The starting design is a nanobody that sits against an archaeal DUF424 family protein, using its CDR loops and part of its framework. The direction of each shift in binding, like every structure here, is computed and has not been confirmed by measurement.

Target: MYVKFHIKGDRTVVAICDKDLIGKTLEDKKQCIEITERFYKGEKKTEKEVAVILQEATNINIIGKKSIALAIKQGVLDKEAVRKIKRIPHAQIYEGN

Starting nanobody: QVQLQESGGGLVQAGGSLRLSCTYSGQTSNIGAMGWFRQAPGKERETVATIFRSGDITQYADAVKGRFTISRDNAKDTVYLEMNSLKPEDTAVYYCASARRLSNGGFEYNWGQGTQVTVSS

This is the structural model for those sequences.
């Protein structure tokens, strides 16, 4: 999985993406998601490393079957909050504040 | 409740070095990510560096990369910021902060009172 940290002011957003999605454009009748290198192509991380990041990061943008499954397994994402585009699951995980 | 106290601030000439320390106490068993933030007069607070519980995962603001190092000693309940090659632009109040994930999915945030760092030319 790729992980990229984006610091903006006093906030950090973590982008998490399945490796095979980089560079793809996912489009249906309602929406279009570009999985750009600029936003998503960070460092390659193991499943164990991503699990730690999921537990501690406060603001997460996450896309892909493997990445979403791990976030659910870690208890940081409810299945009901998962959205799909072209059968690819994605979510935003906020601290709630 | 977690209490955070910063120390190590002061006046230093440009090009100099300082080491900030942040000790944390209280309900510390599940503190996760910690970080250093700074606020200069008339500016918004900004992230300087963050560190995860393991100490292996760190992030740095671009303005401090290569000059500042965050580290953490969980045995001493302390987070450090080593600041090298200081510039006048680094002048700010430096705050230590912690985040702990709660069972309800939210976060508990705790902030120190800050320590002044002043870099003179």
């Amino acid at each position: 999985m790729y992980v990229k940290f984006h610091i903006k002011g006093d906030r950090t957003v973590v982008a998490i993406c399945d490796k095979d999605l980089i560079g793809k454009t996912l489009e249906d009748k309602k929406q279009c998601i570009e999985i750009t290198e600029r936003f998503y192509k960070g460092e390659k991380k193991t499943e164990k490393e991503v699990a730690v990041i999921l537990q501690e990061a406060t603001n997460i943008n996450i896309i892909g079957k493997k990445s979403i499954a791990l976030a659910i397994k870690q208890g940081v994402l409810d299945k009901e909050a998962v959205r799909k585009i072209k059968r690819i699951p994605h979510a935003q995980i906020y601290e709630g504040n | 409740q977690v209490q955070l106290q910063e120390s190590g601030g002061g006046l230093v000439q440009a090009g100099g070095s300082l080491r900030l320390s942040c000790t944390y106490s209280g309900q510390t068993s599940n503190i996760g990510a910690m970080g250093w933030f700074r606020q200069a007069p008339g500016k918004e607070r900004e992230t300087v560096a963050t560190i995860f519980r393991s100490g292996d995962i760190t992030q740095y603001a671009d303005a401090v990369k290569g000059r500042f190092t965050i580290s953490r000693d969980n045995a001493k309940d302390t987070v450090y910021l080593e600041m090298n090659s200081l510039k006048p632009e680094d002048t700010a109040v430096y705050y230590c902060a912690s985040a702990r994930r709660l069972s309800n999915g939210g976060f508990e945030y705790n902030w120190g009172q800050g320590t002044q760092v002043t870099v003179s030319s």

Numbering runs sequentially along each chain, with no antibody scheme. The nanobody's framework meets the target's Ile7, Gly9 and Asp10, CDR1 and CDR2 face the helix carrying Ile53 and Glu56, and CDR3 reaches Val76, Thr58 and Glu95. Every change is to the nanobody and is made on, and compared with, the best design so far.

Problem: Phe52 in CDR2 rests on the target's Ile53, Glu56 and Ala57. In CDR3, Gly105 is free and Gly106 grazes the target's Glu95. Would p.Phe52Lys/p.Gly105Asn/p.Gly106Tyr lose grip?

Solution: Yes, its predicted grip loosens. In a different pose, Lys52 has no steady partner, Asn105 hydrogen-bonds to the target's Glu34 and Thr36, and Tyr106 to its Gln31 and Arg83. These bonds apparently do not make up for leaving the original fit.

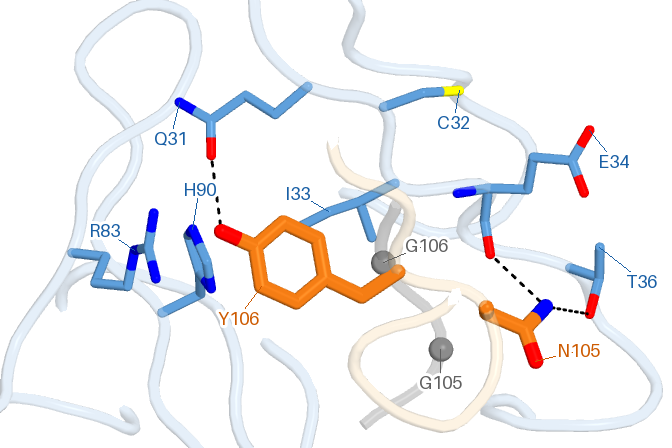
p.Gly105Asn/p.Gly106Tyr near the target's Gln31, Glu34, Thr36 and Arg83, with old side chains gray, new ones orange and target residues blue. These views use one predicted model apiece and draw its polar contacts as dashes; the discussion ignores those that don't recur across predictions.

Problem: Ile57 in CDR2 leans on the target's Ile53. Arg101 in CDR3 lies against the target's Val76 and hydrogen-bonds to its backbone at Leu54, Gln55 and Ala57. How would p.Ile57Gly/p.Arg101Met/p.Gly106Lys alter the interaction?

Solution: It is predicted to weaken greatly, and no reliable pose emerges. Glycine gives up a hydrophobic contact and methionine cannot donate arginine's hydrogen bonds, so either could contribute.

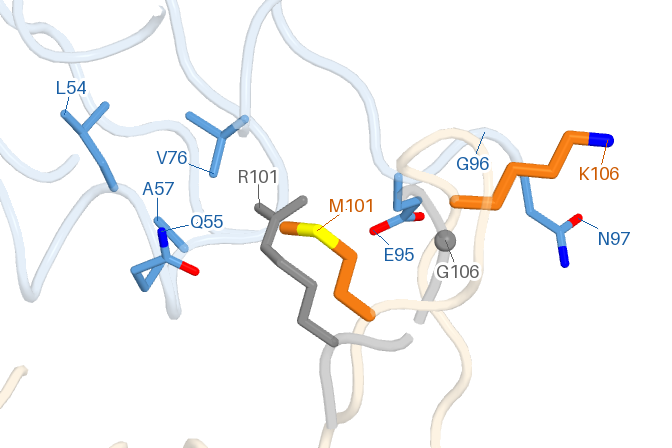
p.Arg101Met/p.Gly106Lys near the target's Leu54, Gln55, Ala57, Val76 and Glu95.

Problem: Gly32 in CDR1 just brushes the target's Glu56. Identify the impact of p.Gly32Arg.

Solution: Predicted binding strength falls sharply, and the nanobody cannot be placed with confidence. Although arginine complements glutamate's charge, this spot may lack room for a side chain or need glycine's backbone freedom.

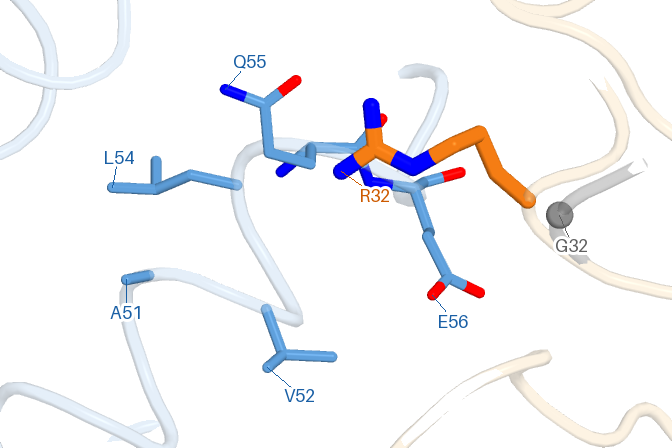
p.Gly32Arg near the target's Val52, Gln55 and Glu56.

Problem: Ser29 in CDR1 has no lasting target contact. Judge p.Ser29Phe: does binding drop?

Solution: No, predicted binding holds about steady. The ring finds no partner either, which probably explains the indifference, though Ile57 now meets the target's Phe5. The starting design remains the best so far.

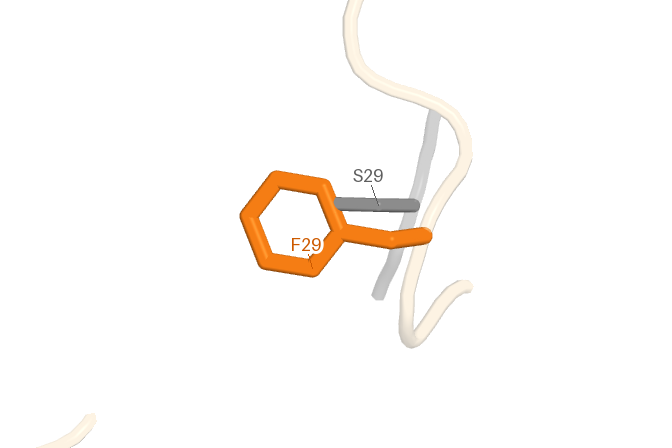
p.Ser29Phe, with no target residue close enough to draw.

Problem: The backbone of Ala33 in CDR1 hydrogen-bonds to the target's Glu56. Would p.Ala33Gly lose grip?

Solution: Yes, its modelled grip loosens. The bond survives, so the contacts do not explain the loss. Alanine may help steady the loop.

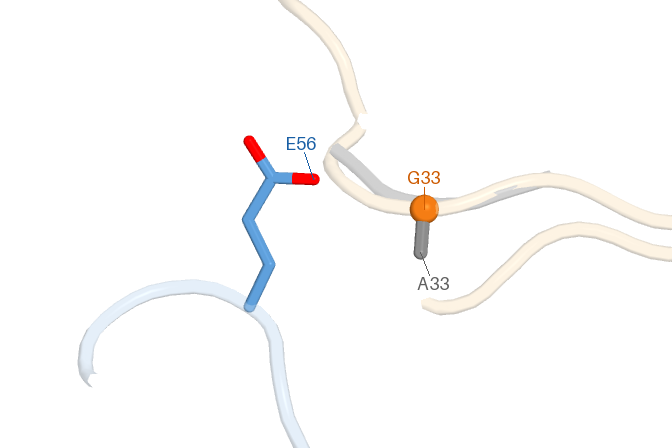
p.Ala33Gly beside the target's Glu56.

Problem: Arg101 holds the target's backbone at the helix end, while Tyr109 in CDR3 covers the target's Thr58 and Glu95 and hydrogen-bonds to the latter. How would p.Arg101Gly/p.Tyr109His alter the interaction?

Solution: It is expected to weaken greatly. Neither new residue keeps a partner, and the pose shifts, bringing Phe52 onto the target's Val52 and Ile57 onto its Glu49. CDR3 seems to lose its anchoring.

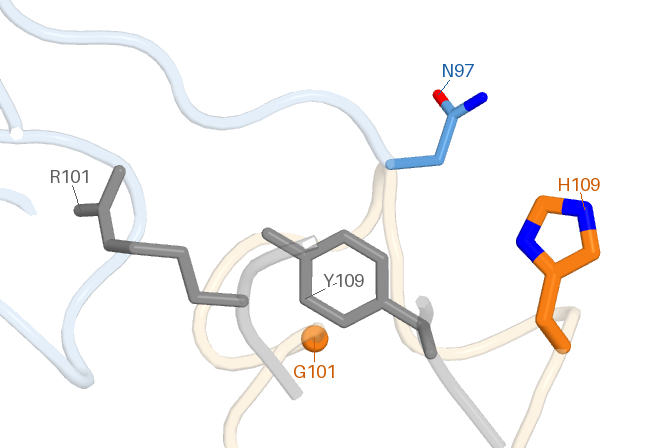
p.Arg101Gly/p.Tyr109His with the target's Asn97.

Problem: Phe52 lies on the target's helix, Arg101 bonds to that helix's end, and Gly106 skims the target's Glu95. Identify the impact of p.Phe52Ser/p.Arg101Lys/p.Gly106Val.

Solution: Computed binding strength drops steeply, with no dependable pose. Serine lacks the ring's surface, and lysine keeps arginine's charge without its forked hydrogen-bonding group, but the effects cannot be separated.

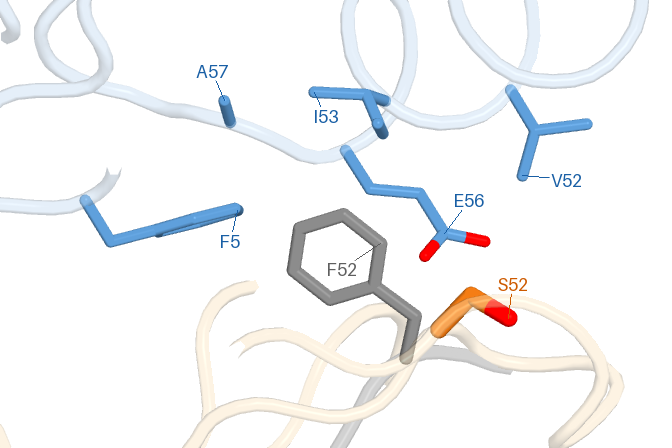
p.Phe52Ser near the target's Phe5, Val52, Ile53 and Glu56.

Problem: Tyr109 lies over the target's Thr58 and hydrogen-bonds to its Glu95. Judge p.Tyr109Gln: does binding drop?

Solution: No, predicted binding stays about level, and the change is not kept. Gln109 only grazes Glu95, while Ile57 picks up the target's Phe5. The tyrosine appears dispensable, which casts suspicion on losing Arg101 in p.Arg101Gly/p.Tyr109His.

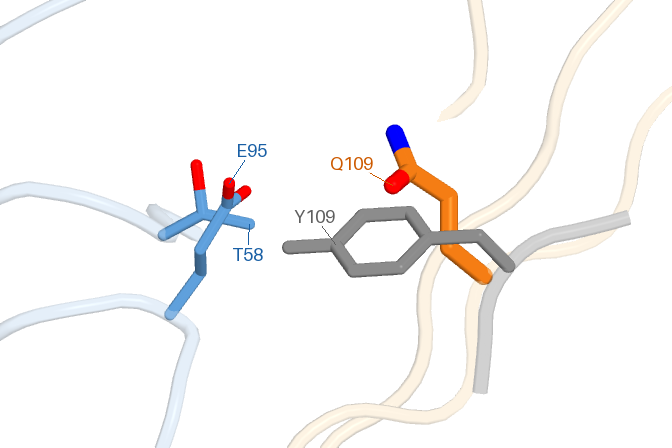
p.Tyr109Gln beside the target's Thr58 and Glu95.

Problem: Phe52 touches the target's Ile53, Glu56 and Ala57, and Gly106 sits by its Glu95. Would p.Phe52Arg/p.Gly106Ala lose grip?

Solution: Yes, its predicted grip is far looser, and its placement is uncertain. A charged side chain probably suits the nonpolar patch around Ile53 poorly, although Ala106 may share the blame.

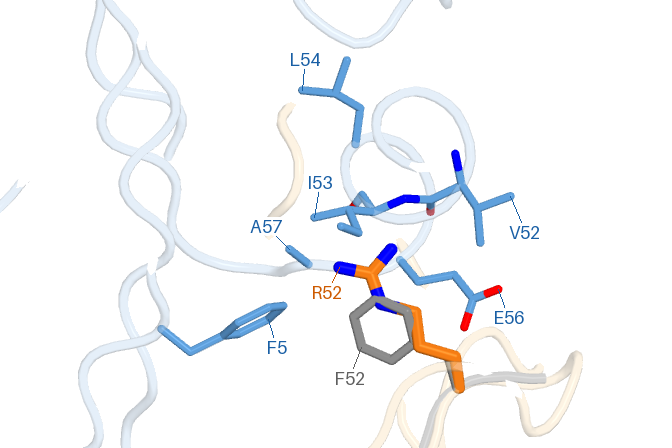
p.Phe52Arg near the target's Val52, Ile53, Glu56 and Ala57.

Problem: Gly105 has no steady partner, and Gly106 scarcely reaches the target's Glu95. How would p.Gly105His/p.Gly106Arg alter the interaction?

Solution: It is predicted to strengthen, making this the best design so far. His105 lightly touches the target around Val76 and Tyr94, while Arg106 makes no stable contact. Neighbouring Asn104 now meets the target's Val76 and hydrogen-bonds to its Asp78, though Tyr109 loses its bond to Glu95. The benefit may come from reshaping the loop.

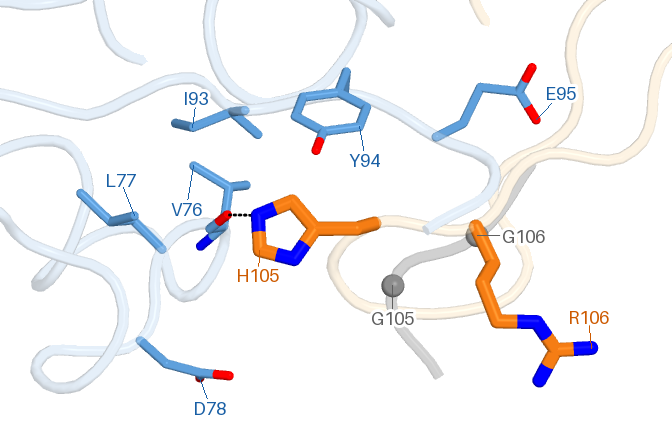
p.Gly105His/p.Gly106Arg near the target's Val76, Asp78, Tyr94 and Glu95.

Problem: Gly32 brushes the target's Glu56, and Tyr109 still rests on its Thr58 and Glu95. Identify the impact of p.Gly32Asp/p.Tyr109Phe.

Solution: Predicted binding strength decreases greatly, leaving no trustworthy pose. Phenylalanine removes only a hydroxyl that was no longer bonding to the target, so Asp32 is the likelier cause. It replaces a sensitive glycine and sets like charges together.

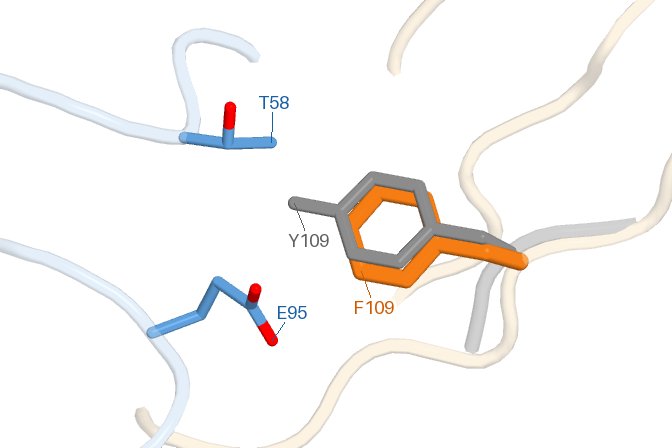
p.Tyr109Phe beside the target's Thr58 and Glu95.

Problem: Gly32 lies near the target's Glu56, the backbone of Arg53 in CDR2 bonds to that glutamate, and Phe107 in CDR3 sits on the target's Thr58. Judge p.Gly32Pro/p.Arg53Tyr/p.Phe107Trp: does binding drop?

Solution: Yes, it plunges in the prediction, and no clear pose is found. Rigid proline may distort CDR1, but either larger ring could also crowd the interface.

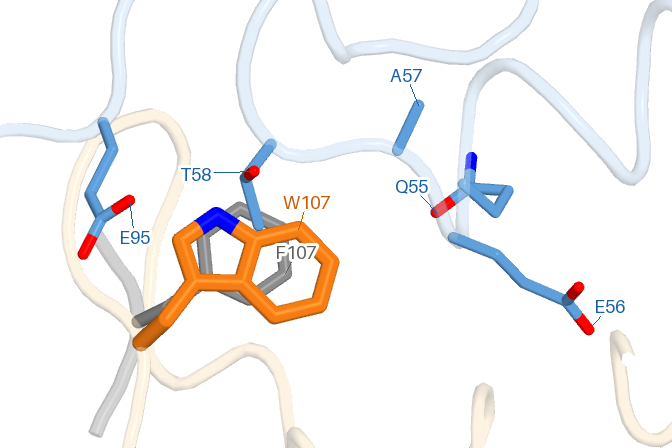
p.Phe107Trp near the target's Glu56, Thr58 and Glu95.

Problem: Ser29 is free, Ala99 in CDR3 grazes the target's Thr58, and His105 skims its surface near Val76. Would p.Ser29Phe/p.Ala99Thr/p.His105Gly lose grip?

Solution: No, its predicted grip tightens, and this becomes the best design so far, retaining Arg106. Phe29 touches nothing, while Thr99 and Gly105 brush the target's Glu56 and Glu95 respectively. Phe107 gains both glutamates, Phe52 trades the target's Ala57 for Val52, and Arg101 loses its bonds to Leu54 and Gln55. Since Phe29 alone did little, a resettling of CDR3 is the likelier explanation.

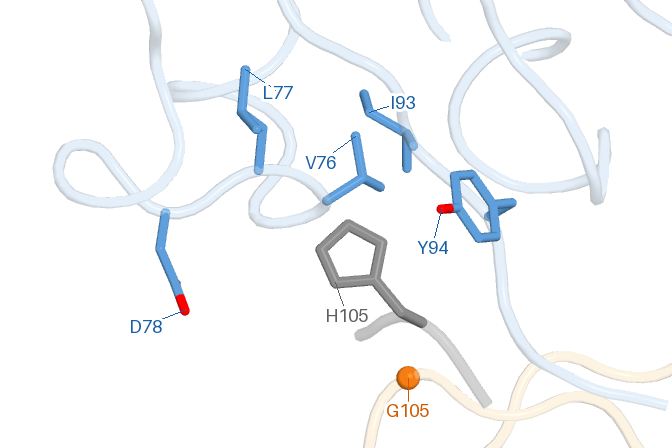
p.His105Gly near the target's Val76, Asp78 and Tyr94.

Problem: Gln59 in CDR2 rests against the target's Phe5. How would p.Gln59Tyr alter the interaction?

Solution: It is predicted to strengthen, and the variant becomes the best design so far. Tyr59 spreads over the target's Phe5, Ile7 and Thr12 and hydrogen-bonds to Thr12. A ring with a polar tip seems well matched to these largely hydrophobic strands.

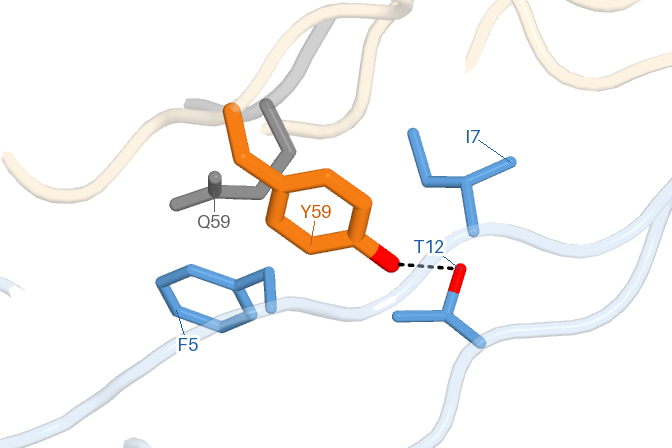
p.Gln59Tyr against the target's Phe5, Ile7 and Thr12.

Problem: Gly32 grazes the target's Glu56. Phe107 nestles against the target's Glu56, Thr58 and Glu95, its backbone bonding to Glu95. Identify the impact of p.Gly32Pro/p.Phe107Met.

Solution: Modelled binding strength falls a long way. Pro32 still grazes Glu56, but Met107 loses that residue and the bond to Glu95, and Gly105 loses a backbone bond to the target's Gly96. Ala33 and Arg53 settle against Glu56, evidently without compensating. Both loops may be disturbed.

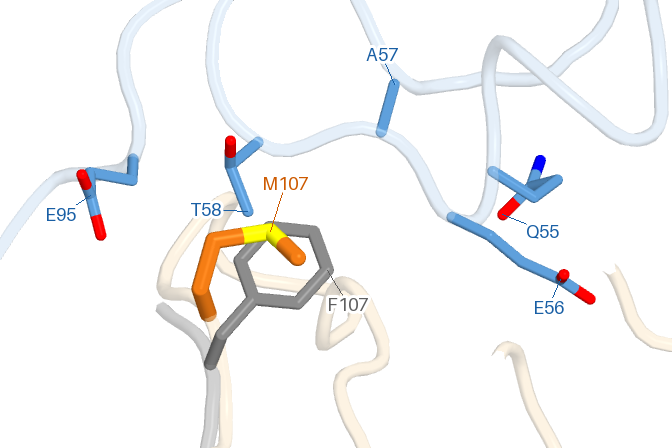
p.Phe107Met near the target's Glu56, Thr58 and Glu95.

Problem: Gly32 and Phe107 flank the target's Glu56, which Arg53 now holds by a salt bridge as well as through its backbone. Judge p.Gly32Ser/p.Arg53Lys/p.Phe107Leu: does binding drop?

Solution: Yes, predicted binding drops heavily, with no credible pose. Each swap looks mild, but all fall around the same glutamate, where the fit may be exacting.

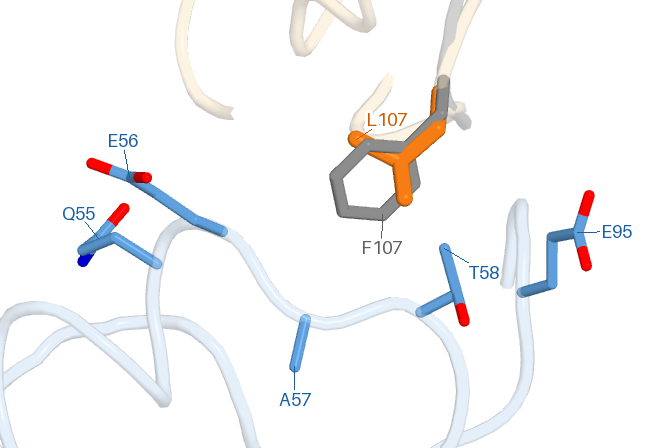
p.Phe107Leu near the target's Glu56, Thr58 and Glu95.

Problem: Arg101 now lies along the target's Gln55 and Val76, and Phe107 spans its Glu56, Thr58 and Glu95. Would p.Arg101Tyr/p.Phe107Leu lose grip?

Solution: Yes, its computed grip loosens greatly, and the nanobody has no convincing placement. Losing arginine's flexible reach, phenylalanine's flat face, or both may unseat CDR3.

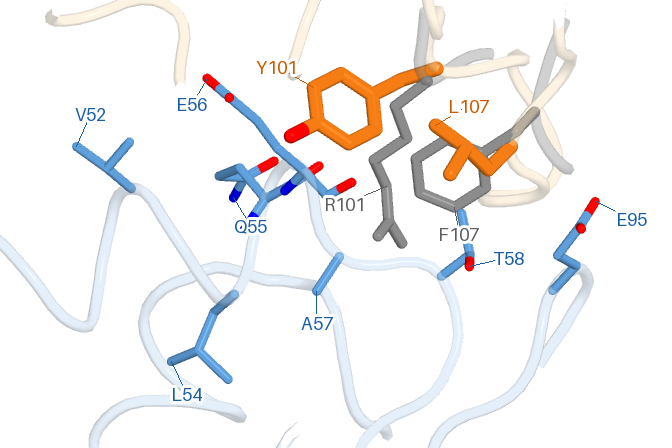
p.Arg101Tyr/p.Phe107Leu near the target's Gln55, Glu56, Thr58 and Glu95.

The best design overall carries p.Ser29Phe/p.Gln59Tyr/p.Ala99Thr/p.Gly106Arg. It is predicted to bind far better than the start, with a confidently modelled interface.

Final nanobody: QVQLQESGGGLVQAGGSLRLSCTYSGQTFNIGAMGWFRQAPGKERETVATIFRSGDITYYADAVKGRFTISRDNAKDTVYLEMNSLKPEDTAVYYCASTRRLSNGRFEYNWGQGTQVTVSS

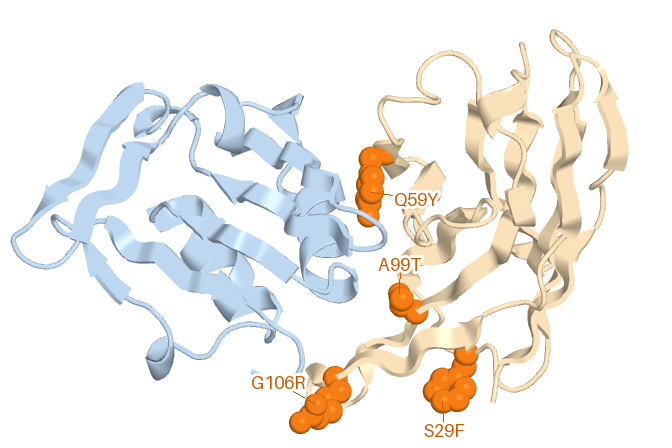
The final complex, with the target pale blue, the nanobody pale orange and side chains that differ from the start as orange spheres.

For this target, the predictions favor hydrophobic cover for its helix and strands: the nanobody's Phe52 and Ile57 over Val52 and Ile53, and its Tyr59 over Phe5, Ile7 and Thr12, the only gain traced to a single change. The target's Glu56 is met by the backbone of Ala33 and the backbone and charge of Arg53. In CDR3, the predictions favor a long arginine at 101 and a phenylalanine at 107, though neither was changed alone. The framework contacts, Thr47 with the target's Gly9 and Phe37 and Arg45 with its Asp10, persist but were never varied.

Positions 29 and 109 look more forgiving. The predictions disfavor replacing Gly32 or trimming Ala33, and every variant with a polar or charged residue at 52, or a substitute at 101 or 107, fares worse.